# Side-chain preferences of a nanobody modelled against YfgC

An arginine projecting from a helix distinguished this site on YfgC, an exported zinc metalloprotease of Enterobacteriaceae. Its long side chain offered a nanobody a surface for packing, a positive charge and several hydrogen-bond donors.

Target sequence: MLQLNLANAYLQGGQPQEAANILNRYTFNNKDDSNGWDLLAQAEAALNNRDQELAARAEGYALAGRLDQAISLLSSASSQVKLGSLQQARYDARIDQLRQLQERFKPYTKM

Starting nanobody: QWQLVESGGGLVQAGGSLRLSCTASGFLDDNSVTGWYRQTAGNEREWVAFISYSGITKYADSVKGRFTISRDNAKNTVYLQMNSLKPEDTAVYYCAAANFFDYSESWGQGTPVTVSS

Structure prediction before any mutation:
Amino acid sequence: MLQLNLANAYLQGGQPQEAANILNRYTFNNKDDSNGWDLLAQAEAALNNRDQELAARAEGYALAGRLDQAISLLSSASSQVKLGSLQQARYDARIDQLRQLQERFKPYTKM
Amino acid sequence: QWQLVESGGGLVQAGGSLRLSCTASGFLDDNSVTGWYRQTAGNEREWVAFISYSGITKYADSVKGRFTISRDNAKNTVYLQMNSLKPEDTAVYYCAAANFFDYSESWGQGTPVTVSS
Repeated sequence: MLQLNLANAYLQGGQPQEAANILNRYTFNNKDDSNGWDLLAQAEAALNNRDQELAARAEGYALAGRLDQAISLLSSASSQVKLGSLQQARYDARIDQLRQLQERFKPYTKM
Repeated sequence: QWQLVESGGGLVQAGGSLRLSCTASGFLDDNSVTGWYRQTAGNEREWVAFISYSGITKYADSVKGRFTISRDNAKNTVYLQMNSLKPEDTAVYYCAAANFFDYSESWGQGTPVTVSS
């Protein structure tokens, strides 16, 4: 994808904010593309935005069906931000969605 | 983008109750979270409570047991029931909504609450 190549070029060229700007739009429009989330995590790591890095990595795990890992990373992201901030509320709401998904599939794994 | 309108603020005696309402003009979907914040002059906004679309709630310690956040999805409205009010609850109360995937957030204009002793 041309957008991912451009974002990667910005990232390798020491312009992680430009990469993150492209990748935030890309992942919003392509939520099922793990390559987008991986590059976004790298860009946010370069920006020292730890909570956003963890959230992007969590979405990669969720796409792979690793819901326990995704929840763990989002819980860490939630702990990195100010108590009661809207950013914390965003992470906690996503955790709740993933936990509900886990519970729906629990009975099938006992068979 | 949501536009949020608060109502229900006013003057009330200590020990009394008020119910605040927050109605969103746009659709609040299952990726959204809604919360209440409050602010006194010269201070930063203080978080009060939030509620997820599915109804999971969280409260600041200062209001636990006295305030209840709830939602009515058919009316696209979130409520804050405030009981056993104290003078320190005096503030402008703001409703806010956010979405996980698009980083958008919206704030209401605020509704003032005064609790007299």

All structures and effects described here came from computation, and none from experiment. Each chain was numbered sequentially, without antibody conventions.

At the start, this arginine, Arg90, hydrogen-bonded to the backbone of the binder's CDR3 loop and formed a salt bridge with its Glu105. Target Leu86 lay among CDR3 and framework side chains, while CDR1 reached target Gln97 and CDR2 met target Ala89, Asp92, Asp96 and Gln100. Each candidate was built on the best design so far, the baseline, and compared with it.

## D102S and Y103T

The candidate carrying D102S and Y103T came out ahead in the prediction and became the baseline. Binder Ser102 kept the contact with target Phe28 and added a backbone hydrogen bond to target Arg90, while Thr103 preserved the one tyrosine had made. CDR2 also gained hydrogen bonds to target Asp96. Smaller, neutral side chains may have seated the loop better, though neither substitution was tested alone.

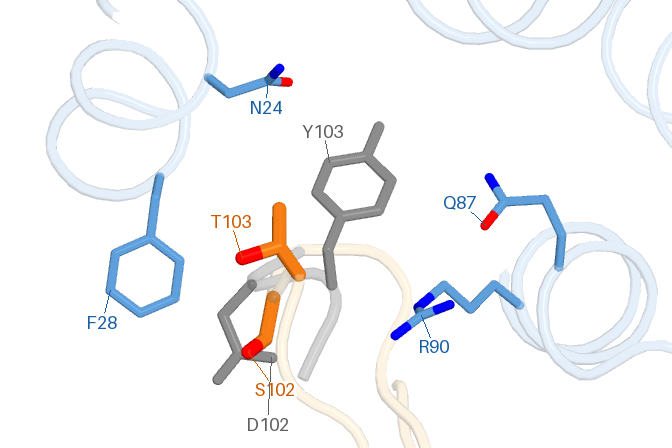
D102S and Y103T beside target Phe28 and Arg90, with old side chains gray, new ones orange and target residues blue. Here and below, any dashes link polar atoms that lie close in one sampled model; the text counts only contacts that most of the models share.

## K58N and F100E

Together, K58N and F100E were expected to reduce affinity sharply. The candidate could not be placed reliably on the target. Binder Lys58 had paired with target Asp92, and Phe100 had nestled among target residues including Glu59, Leu74 and Tyr91. Burying an acid beside another acid was a plausible cost, as was removing the lysine's charge.

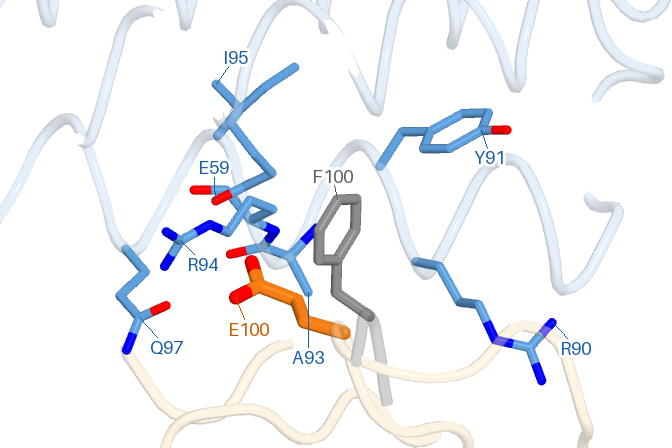
F100E overlaid on the baseline pose, near target Glu59, Tyr91 and Arg94.

## F100W, T103E and S104W

Predicted affinity scarcely moved with F100W, T103E and S104W, and the baseline stood. Binder Trp100 lay against target Glu59 and Arg94 and hydrogen-bonded to Gln97, but lost phenylalanine's contacts with Leu74 and Tyr91. Binder positions 103 and 104 still held target Arg90 through their backbone, which may explain their tolerance of such different side chains.

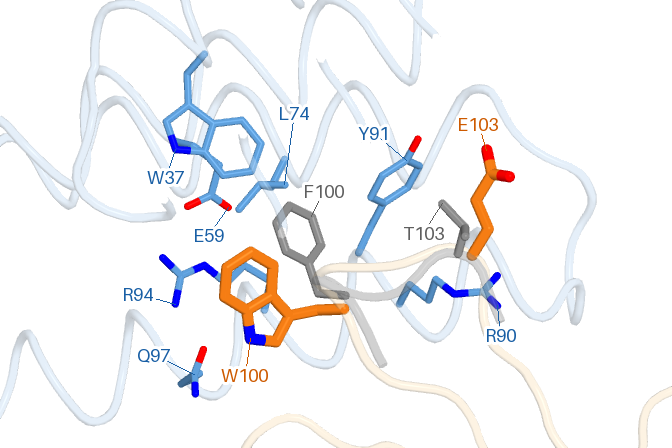
F100W and T103E with target Glu59, Arg90, Arg94 and Gln97.

## N31I, S32R and S104P

Combining N31I, S32R and S104P put the candidate far behind in the prediction. The binder shifted, and neither new CDR1 residue made a lasting contact. Isoleucine could not replace asparagine's hydrogen bond to target Gln97, and the backbone bond from position 104 to target Arg90 disappeared, perhaps because proline constrained the loop.

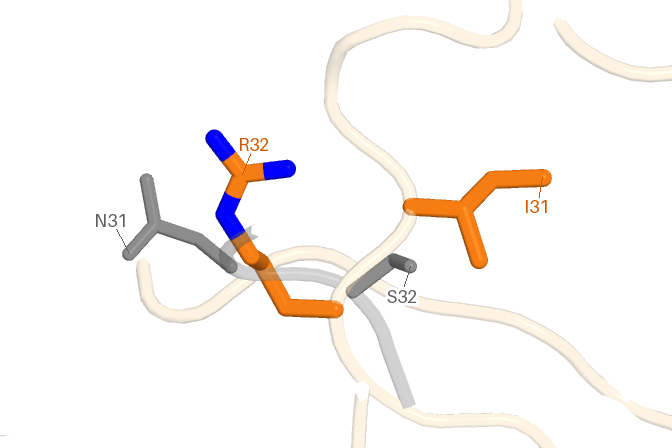
N31I and S32R, with the old binder overlaid on the new pose and no target residue close enough to draw.

## F100V

On its own, F100V was expected to enhance affinity greatly, and it entered the baseline. Phenylalanine had reached target Ala55, Glu59, Leu74 and Tyr91. Valine gave up these contacts, rested against target Ala93 and Arg94, and made a backbone hydrogen bond to Arg90. Binder Asn99 also met target Phe28, and the Thr103 backbone bonded to target Gln87. A compact hydrophobic residue apparently let the whole loop settle more favorably.

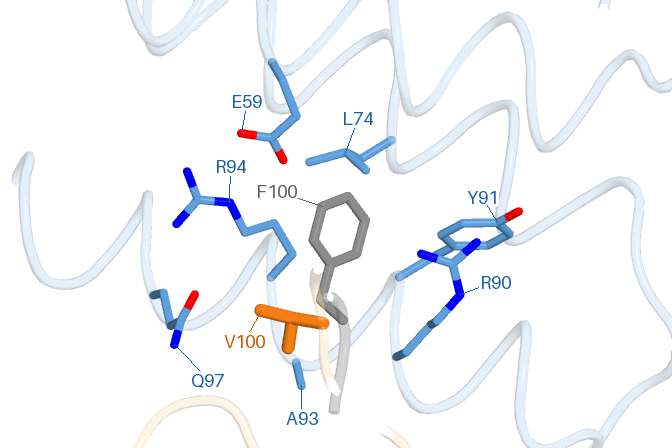
F100V among target Leu74, Arg90, Tyr91, Ala93 and Arg94.

## S102Q and T103R

With S102Q and T103R, the candidate fell behind in the prediction. Binder Gln102 reproduced serine's contacts, while Arg103 stayed against target Gln52 but moved its backbone bond from Gln87 to Arg90. Added bulk, or a positive charge near the target's arginine, may have been unfavorable.

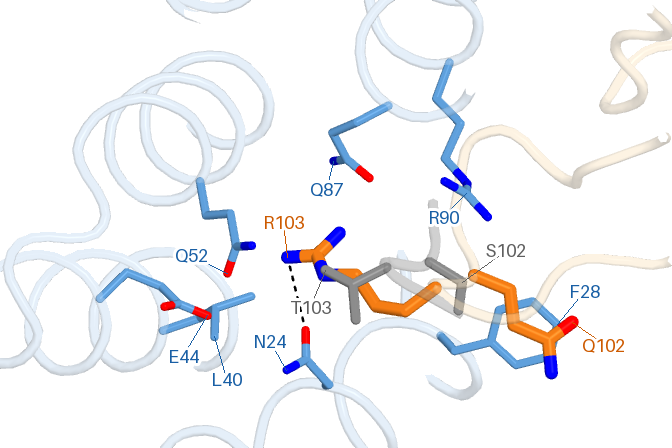
S102Q and T103R near target Phe28, Gln52, Gln87 and Arg90.

## A96F and E105L

A large loss of predicted affinity followed A96F and E105L. Both new side chains still touched target Leu86, but leucine could not supply glutamate's hydrogen bond to target Gln87. Bonds from binder Tyr37 to the Leu86 backbone and from binder Thr103 to Gln87 also vanished. Extra hydrophobic surface seemed a poor exchange for these polar contacts.

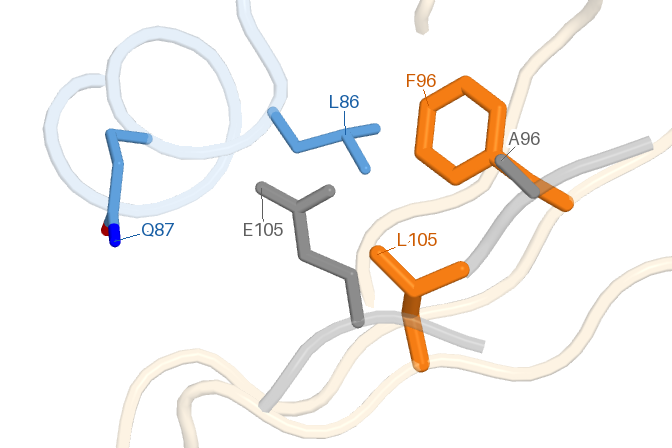
A96F and E105L beside target Leu86 and Gln87.

## E105D

E105D left the prediction essentially level and was not retained. The shorter acid remained against target Leu86 and traded its hydrogen bond to Gln87 for a salt bridge with Arg90. A backbone bond to that arginine passed from binder Val100 to Asn99, so gains and losses may have cancelled.

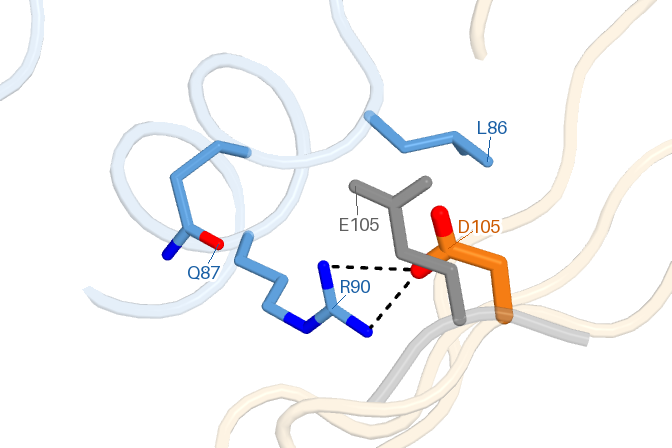
E105D with target Leu86, Gln87 and Arg90.

## V100D

V100D alone was expected to reduce affinity severely. No dependable binding arrangement emerged. Valine had packed against target Ala93 and Arg94, and although aspartate is similar in size, its charge is costly to remove from water. The neighboring target arginines apparently did not compensate, consistent with the earlier glutamate candidate.

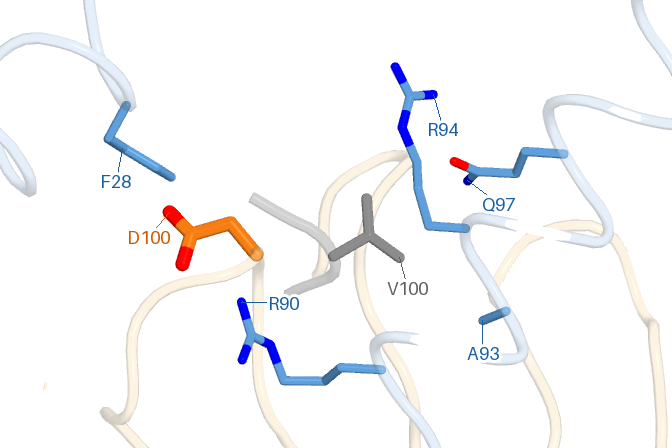
V100D with target Arg90, Ala93 and Arg94.

## K58N, A96W and S102D

The combination of K58N, A96W and S102D came out behind in the prediction. Binder Asn58 only grazed target Asp92, forfeiting the salt bridge, while binder Asp102 kept serine's contacts. Binder Trp96 extended to target Ala89, but the hydrogen bond from binder Tyr37 to target Leu86 was lost. No single cause could be identified.

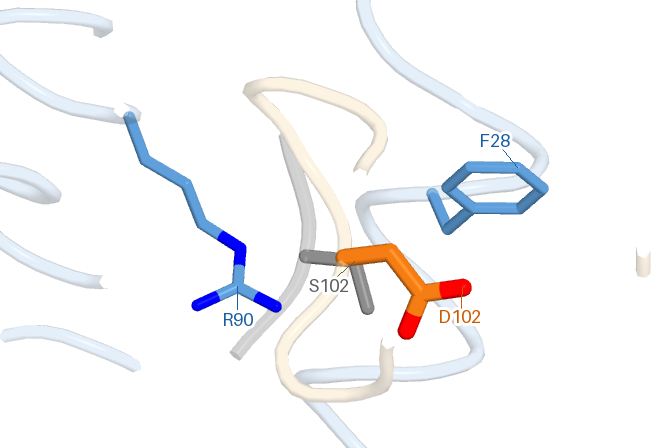
S102D beside target Phe28 and Arg90.

## K58R and E105D

Pairing K58R with E105D made little difference to expected affinity, leaving the baseline in place. Binder Arg58 preserved the salt bridge with target Asp92, and the other contact changes repeated those of E105D alone. Either positive side chain therefore seemed adequate at position 58.

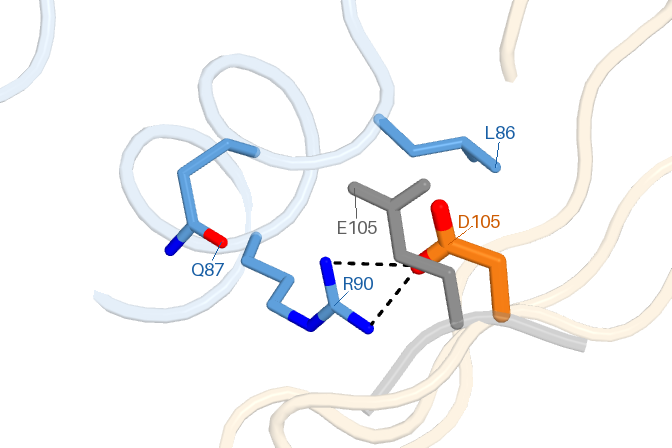
E105D in this candidate, near target Leu86, Gln87 and Arg90.

## A97M and F101L

The candidate with A97M and F101L trailed far behind in the prediction. Its contacts offered little explanation. Binder Met97, like alanine, only brushed target Leu86, and Leu101 retained phenylalanine's target partners, Lys31, Trp37, Glu59 and Arg94. Only binder Val33 lost a contact, with target Arg90. The missing aromatic ring or crowding by methionine could have mattered.

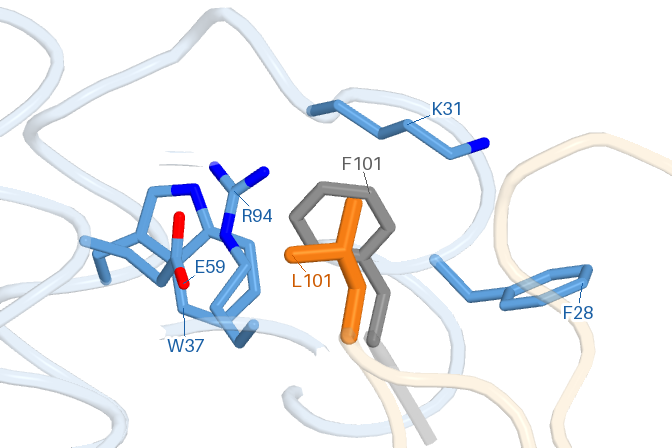
F101L among target Lys31, Trp37, Glu59 and Arg94.

## N31K, K58R and A97E

N31K, K58R and A97E were jointly predicted to reduce affinity markedly. The binder's new lysine lost the hydrogen bond to target Gln97 and lay against the target's own Lys31, bringing like charges together. Binder Glu97 found no stable partner. Because Arg58 kept its salt bridge and had been tolerated before, the other two substitutions were the likelier causes.

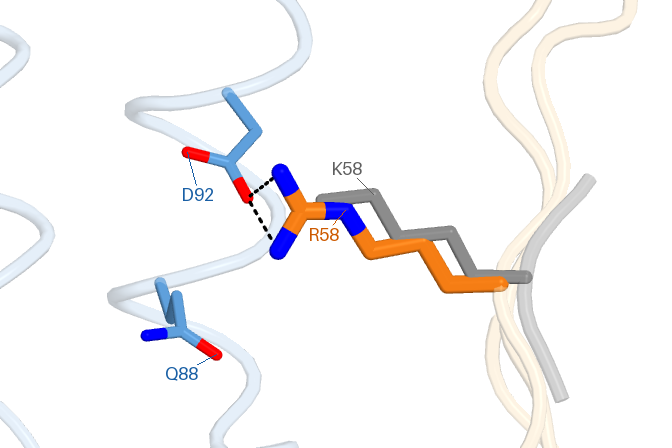
K58R near target Gln88 and Asp92.

## A96M and V100W

Expected affinity dropped steeply with A96M and V100W. Binder Met96 stayed on target Leu86, while Trp100 reached target Glu59 and Tyr91, as phenylalanine once had. The binder shifted, however, losing hydrogen bonds from its Asp30 and Tyr37 to target Gln97 and Leu86, respectively. Bulk at position 100 may have won local contacts at the expense of overall fit.

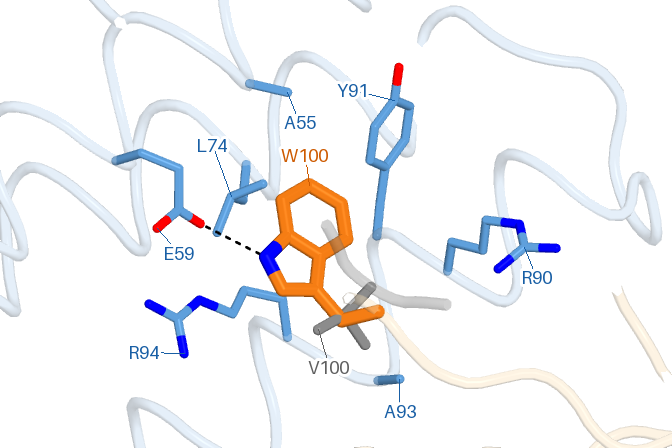
V100W among target Glu59, Arg90, Tyr91 and Arg94.

## D30E

D30E was about neutral in the prediction and was not carried forward. Both acids hydrogen-bonded to target Gln97 through their backbone, so side-chain length probably mattered little.

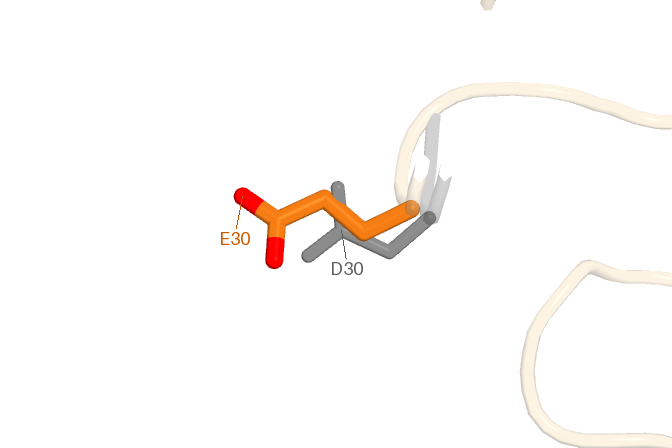
D30E, with no target residue close enough to draw.

## F101Y

No appreciable change in affinity was expected from F101Y, and the baseline kept phenylalanine. Tyrosine packed against the same target residues and added a hydrogen bond to target Arg94. That bond may merely have repaid the cost of taking the hydroxyl out of water.

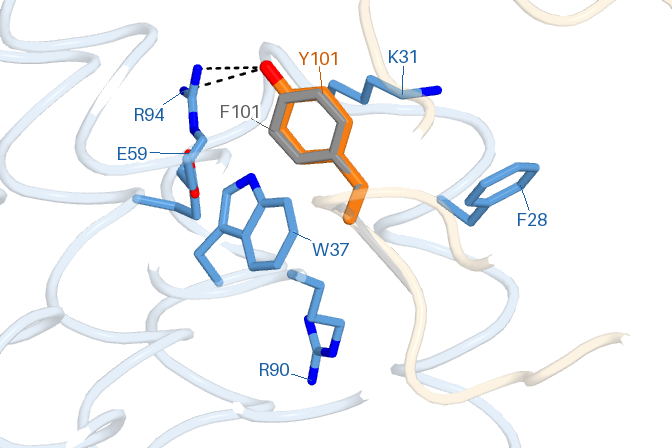
F101Y beside target Lys31, Trp37, Glu59 and Arg94.

## A96W

Tested alone, A96W roughly matched the baseline in the prediction and was not adopted. Tryptophan kept the contact with target Leu86 and added Ala89, while binder Tyr37 and Val100 lost hydrogen bonds. This tolerance of bulk suggested that the earlier setbacks involving position 96 owed more to the accompanying substitutions.

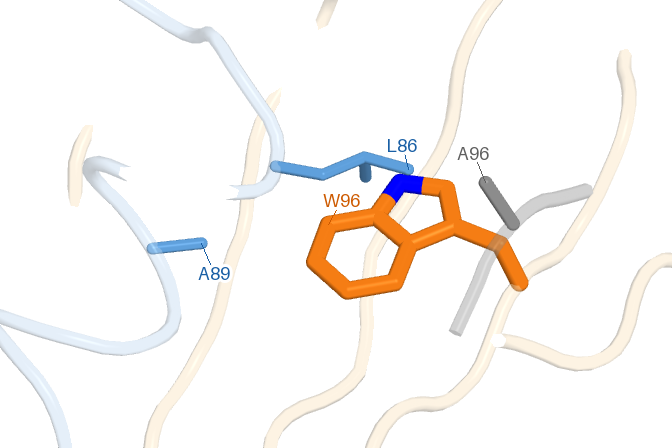
A96W against target Leu86 and Ala89.

## S52N, N99D and T103S

S52N, N99D and T103S were together expected to enhance affinity, and all were kept. Binder Asn52 lightly touched target Ala93 and Asp96, where serine had lacked a steady partner. Binder Asp99 remained on target Phe28, and Ser103 retained the backbone bond to target Gln87 while leaving Gln52. These modest changes did not explain the gain, although the added acid may have complemented the site's positive charges.

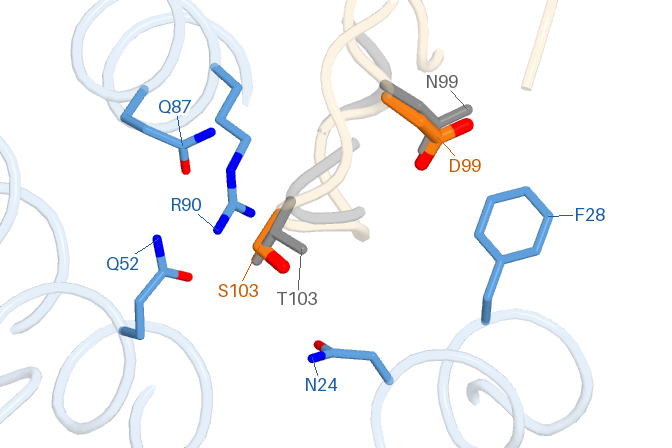
N99D and T103S near target Phe28, Gln52, Gln87 and Arg90.

## The resulting design and the preferences of the site

The best design carried S52N, N99D, F100V, D102S and Y103S, the last by way of threonine, and came out far ahead of the starting nanobody in the prediction.

Final sequence: QWQLVESGGGLVQAGGSLRLSCTASGFLDDNSVTGWYRQTAGNEREWVAFINYSGITKYADSVKGRFTISRDNAKNTVYLQMNSLKPEDTAVYYCAAADVFSSSESWGQGTPVTVSS

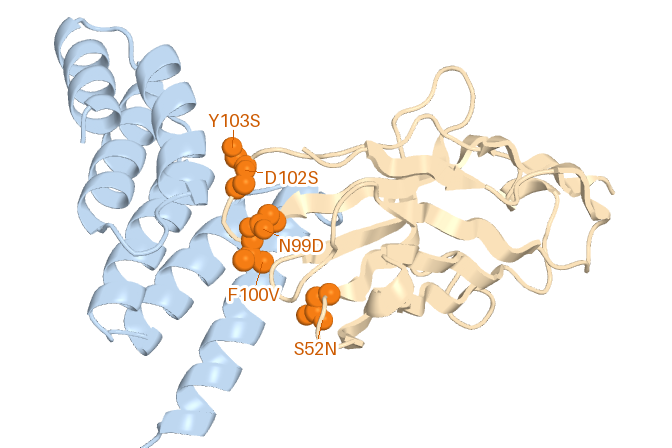
The final complex, with the target pale blue, the binder pale orange and side chains differing from the start as orange spheres.

The predictions favored a CDR3 whose backbone hydrogen-bonded to target Arg90 and Gln87. The clearest preference was for compact, hydrophobic valine at binder position 100. Either phenylalanine or tyrosine served at 101, and either acid at 105. Small polar residues at 102 and 103, aspartate at 99 and asparagine at 52 were favored only as parts of combinations.

Around this core, binder Ala96 and Ala98 covered target Leu86, binder Val33 and Phe50 met target Ala89, and binder Asn31 hydrogen-bonded to target Gln97. In the framework, Tyr37 bonded to the target backbone and Glu44 paired with target Lys82, though neither was varied.

The predictions argued most directly against an acid or a large ring at binder position 100. Combined substitutions also cautioned against replacing the binder's Asn31, enlarging Ala97, neutralizing position 58, or placing leucine at 101 or 105 or proline at 104. Overall, they favored preserving the loop's fit and polar contacts over adding bulk.